# Fitting a nanobody to ribosomal protein eS24

The surface in question belongs to eS24, a protein of the small ribosomal subunit in archaea. Where the nanobody covers it, short helices present hydrophobic side chains beside an acidic loop and strands of mixed charge.

Target sequence: MEIEVVSERNNPLLRRVELRIRVEHKGKKTPTRDEVREAIAKIKKVQKDRVIVDYLHSEFGWGVSRGYVKIYDTKKDALEIEEEHILIRNGLIEKKEG

Starting nanobody: DVQLVESGGGLVQPGGSLRLSCAASESISSDDRLAWYRQGPGEQRELVAVILSGGSTLYADSVKGRFTISRDNAKNMVYLLMSNLRPEDTAVYYCNRFNKGPWGQGTQVTVSS

The predicted pose of the binder on its target:
């Protein structure tokens, strides 16, 4: 898979960088959030646990996905600031049972 | 779901203080994260302050040390204490749960000599 960072915004209030990405995966399944997190971590040279995929939307028939990615300054910042359901989807915490 | 109504805005001189209030129509969960935003003339709405579920607060650099966000869960209220106000703080101020909509009408703060 090939990843293009379409735009990048620094958000110092929320202690993160916000990325809009385009993922090319021609002839392959839509990549998972975890696969995208690992790829972004390599590109940005950061620890994977600082990388959060907010959404990943694929376009049918094109082998292209669009994503919104947040890279927090630290894992602690991500755990404190990010929404619980996003943390669960990214595997940083487990869903609590009732 | 929850309606949040802003109040407490007004005209104030530079260096002055105001306290904005935000009343919720229903109980706010202690796990809710609450925020104040502002939108100046011709500008995009920007995040000003956040109070996280654990009680930690985050502020935009432009207001740090001058503004204080707080909450009173018993009264279903969120507050923004603004001190040492500057003309650049002139905006419509909005209260909401962090990253949630819809938006209320806001409360106008005008800082002018």

Residues are numbered sequentially along each chain, without an antibody numbering scheme. All structures and binding outcomes here are computed, and none is measured.

At the outset, the binder's framework residue Leu47 rests on target Leu13 and Leu14, and Phe98 of CDR3 also meets Leu14. From CDR2, Leu58 touches target Leu13 and Ile81, Leu52 lies against Glu80 and Ile81, and Ser56 hydrogen-bonds to Glu80. Arg33 of CDR1 hydrogen-bonds to the backbone of target Ile81 and leans on Glu83.

Each trial makes one or more swaps in the template, meaning the best design so far.

## R33N and V50H

What happens when R33N shortens a CDR1 side chain and V50H enlarges one in CDR2? Predicted affinity is far lower. The variant finds no reliable pose, so its contacts cannot be read. Asparagine may fall short of the target's Ile81 backbone, which Arg33 reaches, while histidine brings polar bulk to where Val50 grazes target Leu13. Either could be responsible.

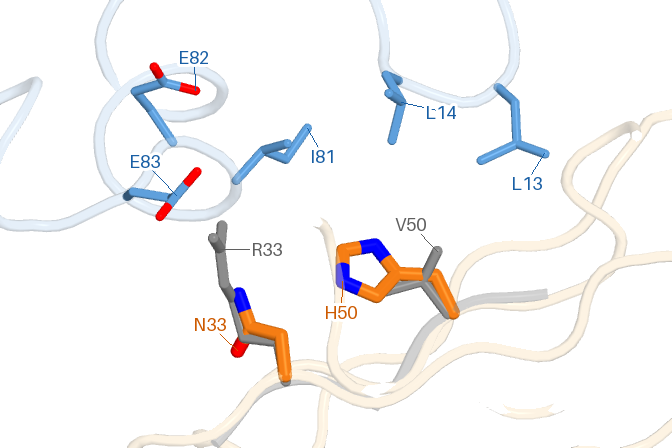
R33N and V50H laid onto the template's pose near target Leu13, Leu14, Ile81, Glu82 and Glu83, with old side chains gray, new ones orange and target residues blue. The close-ups each come from a single predicted structure, whose polar contacts are dashed; the text goes by what most predictions agree on, which may be fewer bonds.

## V50A and S56K

How does CDR2 respond to V50A with S56K? The pair is predicted to impair binding, and its placement is uncertain. Alanine would give up the valine's light touch on target Leu13. Lysine might seem a natural partner for target Glu80, but it is much longer than the serine that hydrogen-bonds there. The two effects cannot be separated.

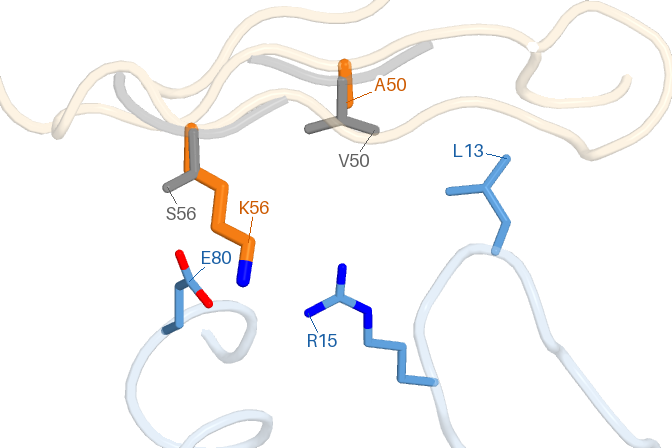
V50A and S56K laid onto the template's pose near target Leu13, Arg15 and Glu80.

## L58F

What does an aromatic ring do in CDR2, with L58F? It comes out far behind in the prediction. The binder's Leu58 fits against both Leu13 and Ile81 of the target, whereas the phenylalanine variant has no dependable pose. Both side chains are hydrophobic, so the likely problem is the size and rigidity of the ring.

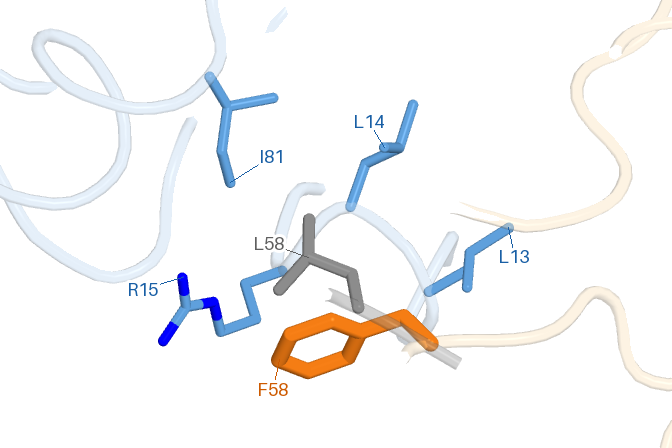
L58F beside target Leu13, Leu14, Arg15 and Ile81.

## F98I and N99E

What follows from two neighbouring CDR3 swaps, F98I and N99E? Predicted affinity is higher, and this becomes the template. Ile98 keeps the phenylalanine's contact with target Leu14. Where Asn99 only brushed target Glu83, Glu99 forms salt bridges with Arg16 and Lys70, and both hydrogen-bonds to and lies against Tyr68.

These attractions plausibly outweigh the nearby negative charges of target Glu18, Asp54 and Glu82, though the trial isolates neither swap. Elsewhere, the binder's Val50 settles onto Leu13, Ser56 loses its hydrogen bond to Glu80, and Arg33 comes close to the target's similarly charged Arg16.

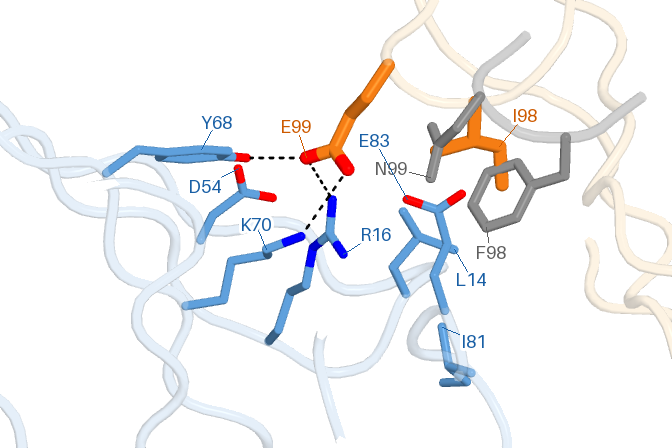
F98I and N99E among target Leu14, Arg16, Asp54, Tyr68, Lys70 and Glu83.

## L52N

How does a polar side chain of similar size fare in CDR2, with L52N? The swap is predicted to be severely damaging. Leu52 lies against target Glu80 and Ile81, and with asparagine the model cannot place the binder with confidence. An amide is probably a poor substitute for that nonpolar cover, since it is costly to strip of water.

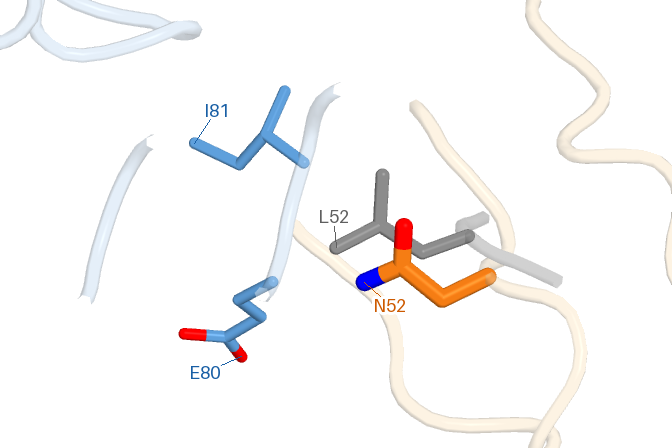
L52N next to target Glu80 and Ile81.

## S56T

What difference does one methyl group make, in S56T? The prediction is essentially unchanged, and the template keeps its serine. Both side chains only skim target Glu80, which suggests that this CDR2 position has room for either small hydroxyl residue.

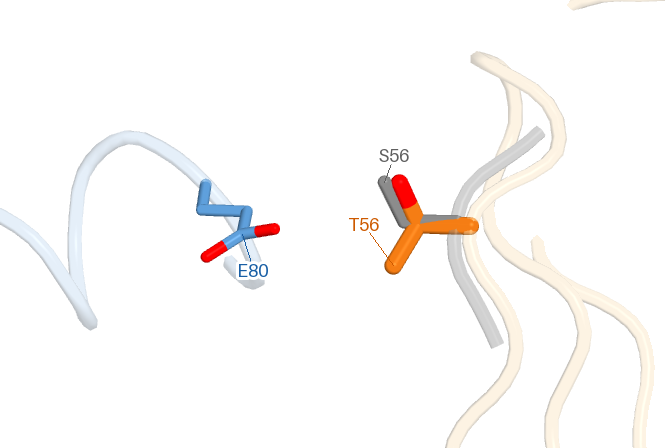
S56T next to target Glu80.

## L52Q and K100R

What about L52Q in CDR2 together with K100R in CDR3? This variant is far inferior by the score, and no trustworthy pose emerges. Arginine retains the charge with which the binder's Lys100 forms a salt bridge to target Glu83, though its shape differs. Glutamine puts another amide where leucine meets Glu80 and Ile81. The asparagine result makes L52Q the suspect, without clearing K100R.

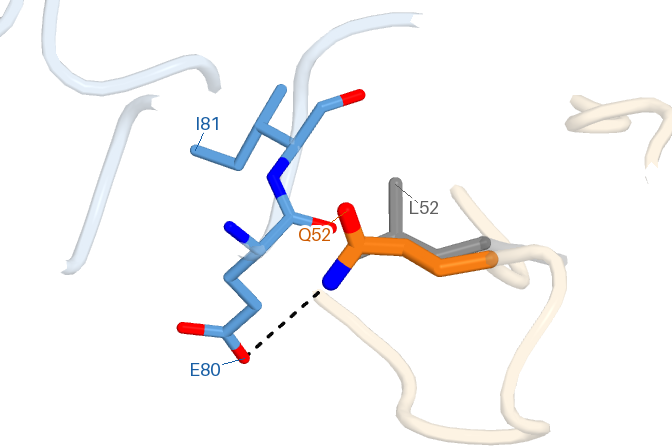
L52Q beside target Glu80 and Ile81.

## D32K and S56T

What if D32K reverses a charge in CDR1, accompanied by S56T? The pair is predicted to improve binding, and both swaps enter the template. Asp32 has no stable contact, but Lys32 hydrogen-bonds to the backbone of target Leu79 and Glu82 and lies along Glu80 and Glu82. Lysine's amino group suits backbone carbonyls, and its charge suits this acidic stretch.

Thr56 still only skims Glu80 and made no difference alone, so D32K probably supplies the gain. Target Ile81 trades contact with the binder's Leu52 and Leu58 for contact with Arg33, while Lys100 now rests against Glu83.

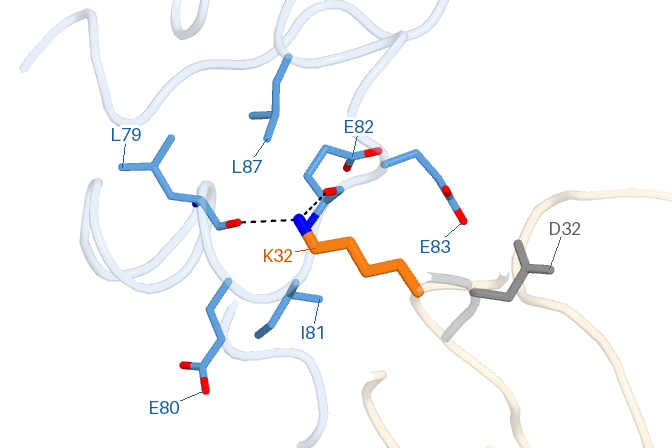
D32K, with the old binder laid onto the new pose, beside target Leu79, Glu80, Ile81, Glu82 and Glu83.

## K32S and E99N

How does the design respond to K32S and E99N, two smaller, neutral side chains? Predicted affinity is much lower, with no well-defined pose. Serine is probably too short for the target backbone that Lys32 reaches, and asparagine cannot replace the salt bridges from Glu99 to target Arg16 and Lys70. Their shares of the loss are unknown.

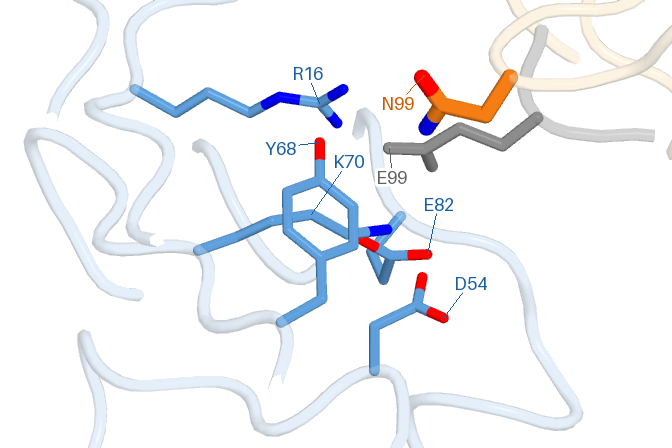
E99N facing target Arg16, Asp54, Tyr68, Lys70 and Glu82.

## R97S

What does R97S do at the base of CDR3? It is predicted to impair binding greatly. Neither arginine nor serine holds a steady contact with the target, yet the binder's Lys32 loses its backbone hydrogen bonds to Leu79 and Glu82, along with its packing on Glu82. Arg97 may therefore act indirectly, by helping to position CDR1.

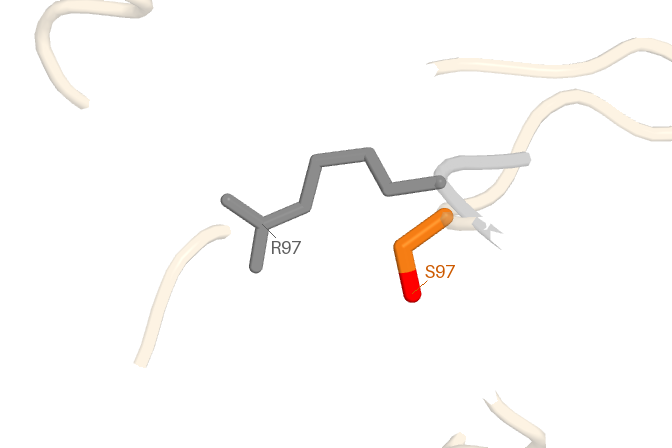
R97S, with no target residue near enough to be drawn.

## R97Y

And a large aromatic side chain at the same position, R97Y? It comes out behind in the prediction, though by less than serine. Tyr97 also has no lasting contact with the target, and the same Lys32 contacts disappear, while the binder's Leu52 and Leu58 regain target Ile81. Bulk may replace part of the arginine's supporting role, but apparently not all of it.

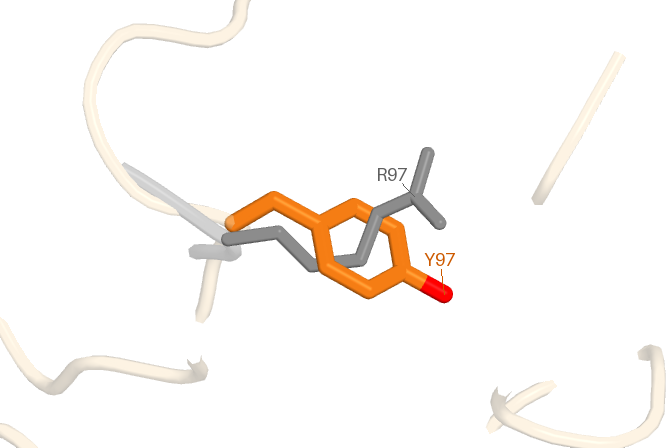
R97Y, with no target residue within drawing range.

## E99G

What happens when E99G removes a CDR3 side chain altogether? Predicted affinity is drastically lower, and the pose becomes unreliable. Glycine offers nothing to target Arg16, Lys70 or Tyr68, and it may also loosen the loop. This single swap supports the view that Glu99 is an anchor despite its acidic neighbours on the target.

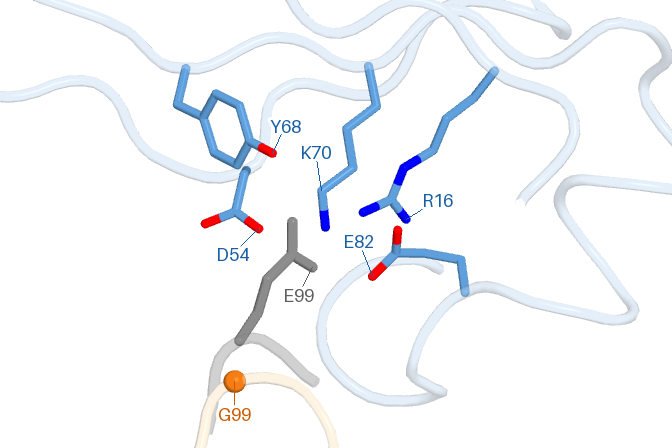
E99G opposite target Arg16, Asp54, Tyr68, Lys70 and Glu82.

## L52E

How does an acid fare in CDR2, with L52E? The variant is markedly inferior by the score and cannot be placed reliably. In this template Leu52 lies against target Glu80, so glutamate would replace a nonpolar contact with a likely repulsion. Because neutral asparagine also does badly, charge is probably only part of the explanation.

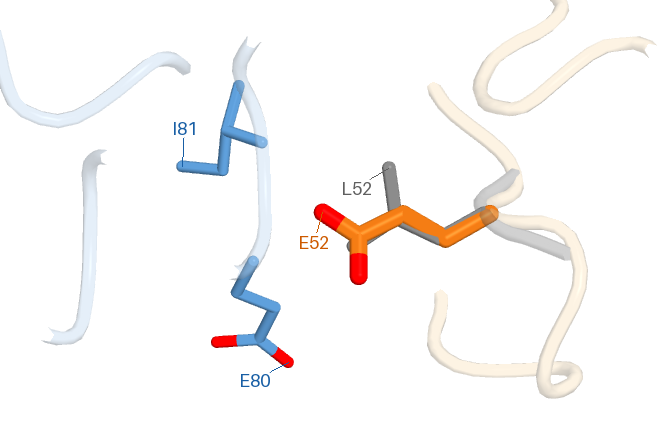
L52E laid onto the template's pose near target Glu80 and Ile81.

## L52V

What about a smaller hydrocarbon there, L52V? It is predicted to be tolerated, with no clear gain, so leucine stays. Val52 makes only glancing contact with target Glu80, but the binder's Thr56 now hydrogen-bonds to that residue, Lys32 meets Ile81, and Val50 reaches Leu14. These additions may compensate. Position 52 seems to need nonpolar character more than an exact size.

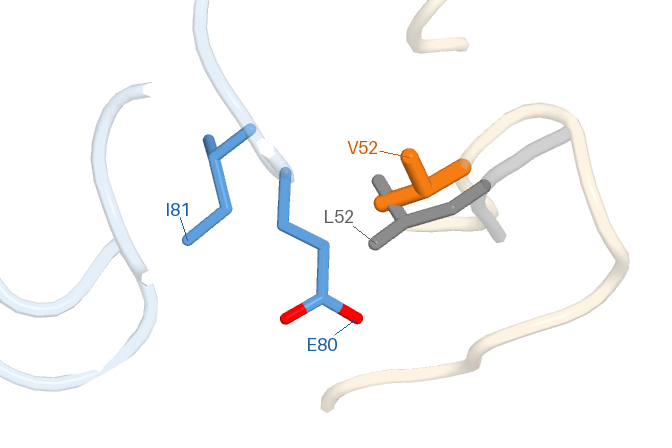
L52V beside target Glu80 and Ile81.

## L52N and L58I

What results from combining L52N and L58I in CDR2? The pair falls far behind in the prediction and yields no convincing pose. The template's leucines rest on target Glu80 and Leu13, respectively. L52N alone was very damaging in an earlier template and could account for this, so we learn little about isoleucine at 58.

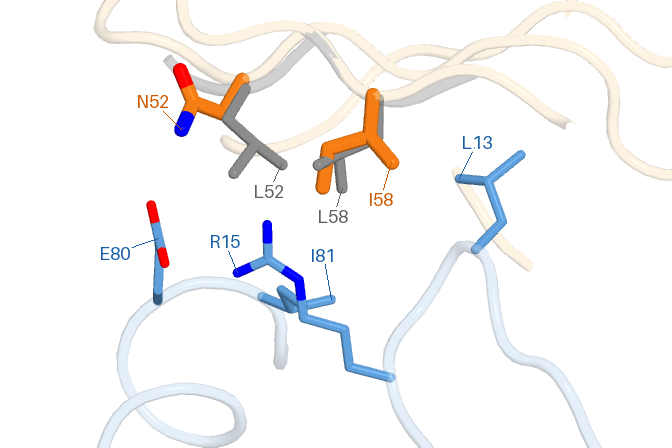
L52N and L58I laid onto the template's pose near target Leu13, Arg15, Glu80 and Ile81.

## D31I

What does D31I, a hydrophobic residue in place of a CDR1 acid, bring? It is predicted to be advantageous and joins the template. Neither side chain makes a persistent target contact. The binder's Leu58 recovers its packing on target Ile81 as Arg33 gives up its own, which does not clearly explain the gain. Removing negative charge from a loop that faces an acidic surface is one possibility.

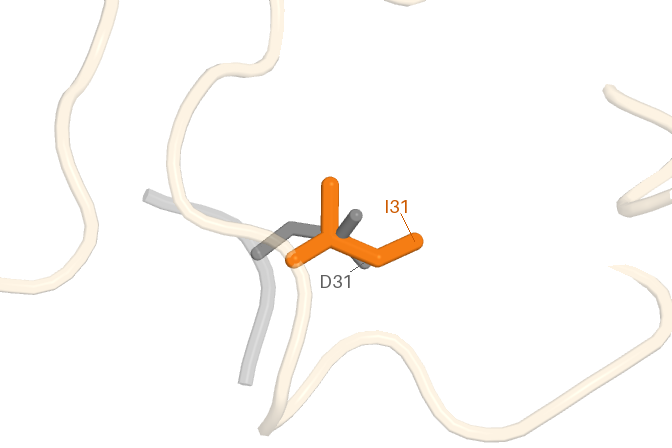
D31I, with no target residue close enough to appear.

## Y59D and I98F

What comes of Y59D in CDR2 with I98F, which restores the starting residue in CDR3? Predicted affinity is sharply lower. Asp59 grazes target Leu13 just as tyrosine does. Phe98, however, loses the isoleucine's hold on Leu14 and merely brushes Glu83.

The binder's Lys32 also loses a hydrogen bond to the Glu80 backbone, Arg33 loses a salt bridge to Glu82, and Glu99 moves away from the like charge of target Asp54. The interface seems to shift, but neither swap can be singled out.

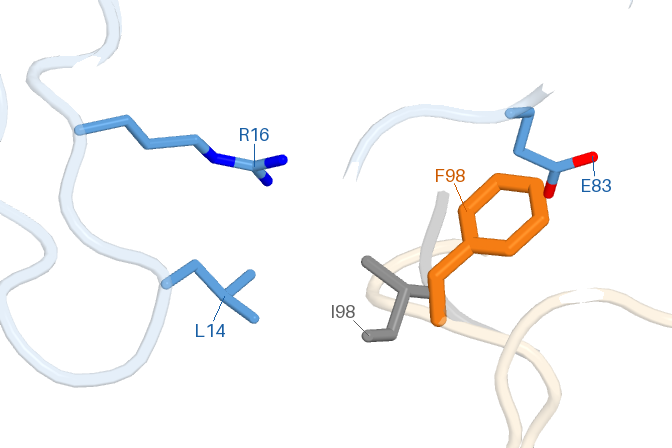
I98F near target Leu14, Arg16 and Glu83.

## What this target wants

The best design carries D31I, D32K, S56T, F98I and N99E. Its predicted affinity is far higher than that of the start, and its interface is modelled with confidence.

Final nanobody: DVQLVESGGGLVQPGGSLRLSCAASESISSIKRLAWYRQGPGEQRELVAVILSGGTTLYADSVKGRFTISRDNAKNMVYLLMSNLRPEDTAVYYCNRIEKGPWGQGTQVTVSS

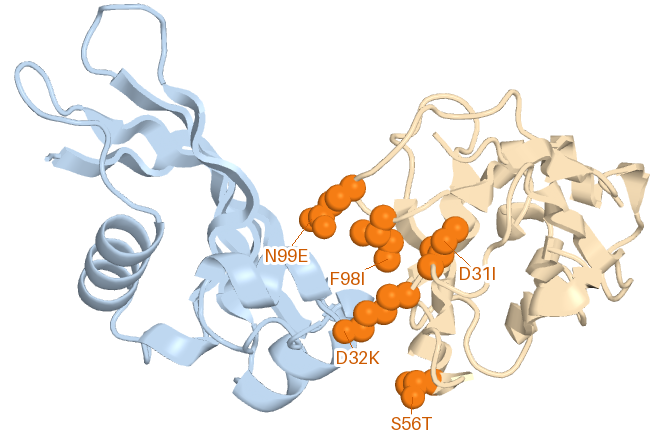
The final complex, with the target pale blue, the binder pale orange and the side chains that differ from the start as orange spheres.

The predictions favor aliphatic cover for the target's Leu13, Leu14 and Ile81, supplied by the binder's Leu47, Val50, Leu58 and Ile98. Position 52, against target Glu80, prefers a nonpolar residue such as leucine or valine, while position 56 accepts serine or threonine.

Along the target's acidic stretch, they favor long, positive side chains. The binder's Lys32 hydrogen-bonds to the backbone of Leu79, Glu80 and Glu82, and Arg33 binds the Ile81 backbone and forms salt bridges with Glu82 and Glu83. Position 99 calls for the opposite charge, a glutamate that reaches target Arg16, Lys70 and Tyr68. Away from direct contact, arginine is preferred at 97, and isoleucine over aspartate at 31.

The predictions argue against amides or acids at binder position 52, phenylalanine at 58, removing the glutamate at 99, and treating Arg97 as expendable because it has no steady contact with the target.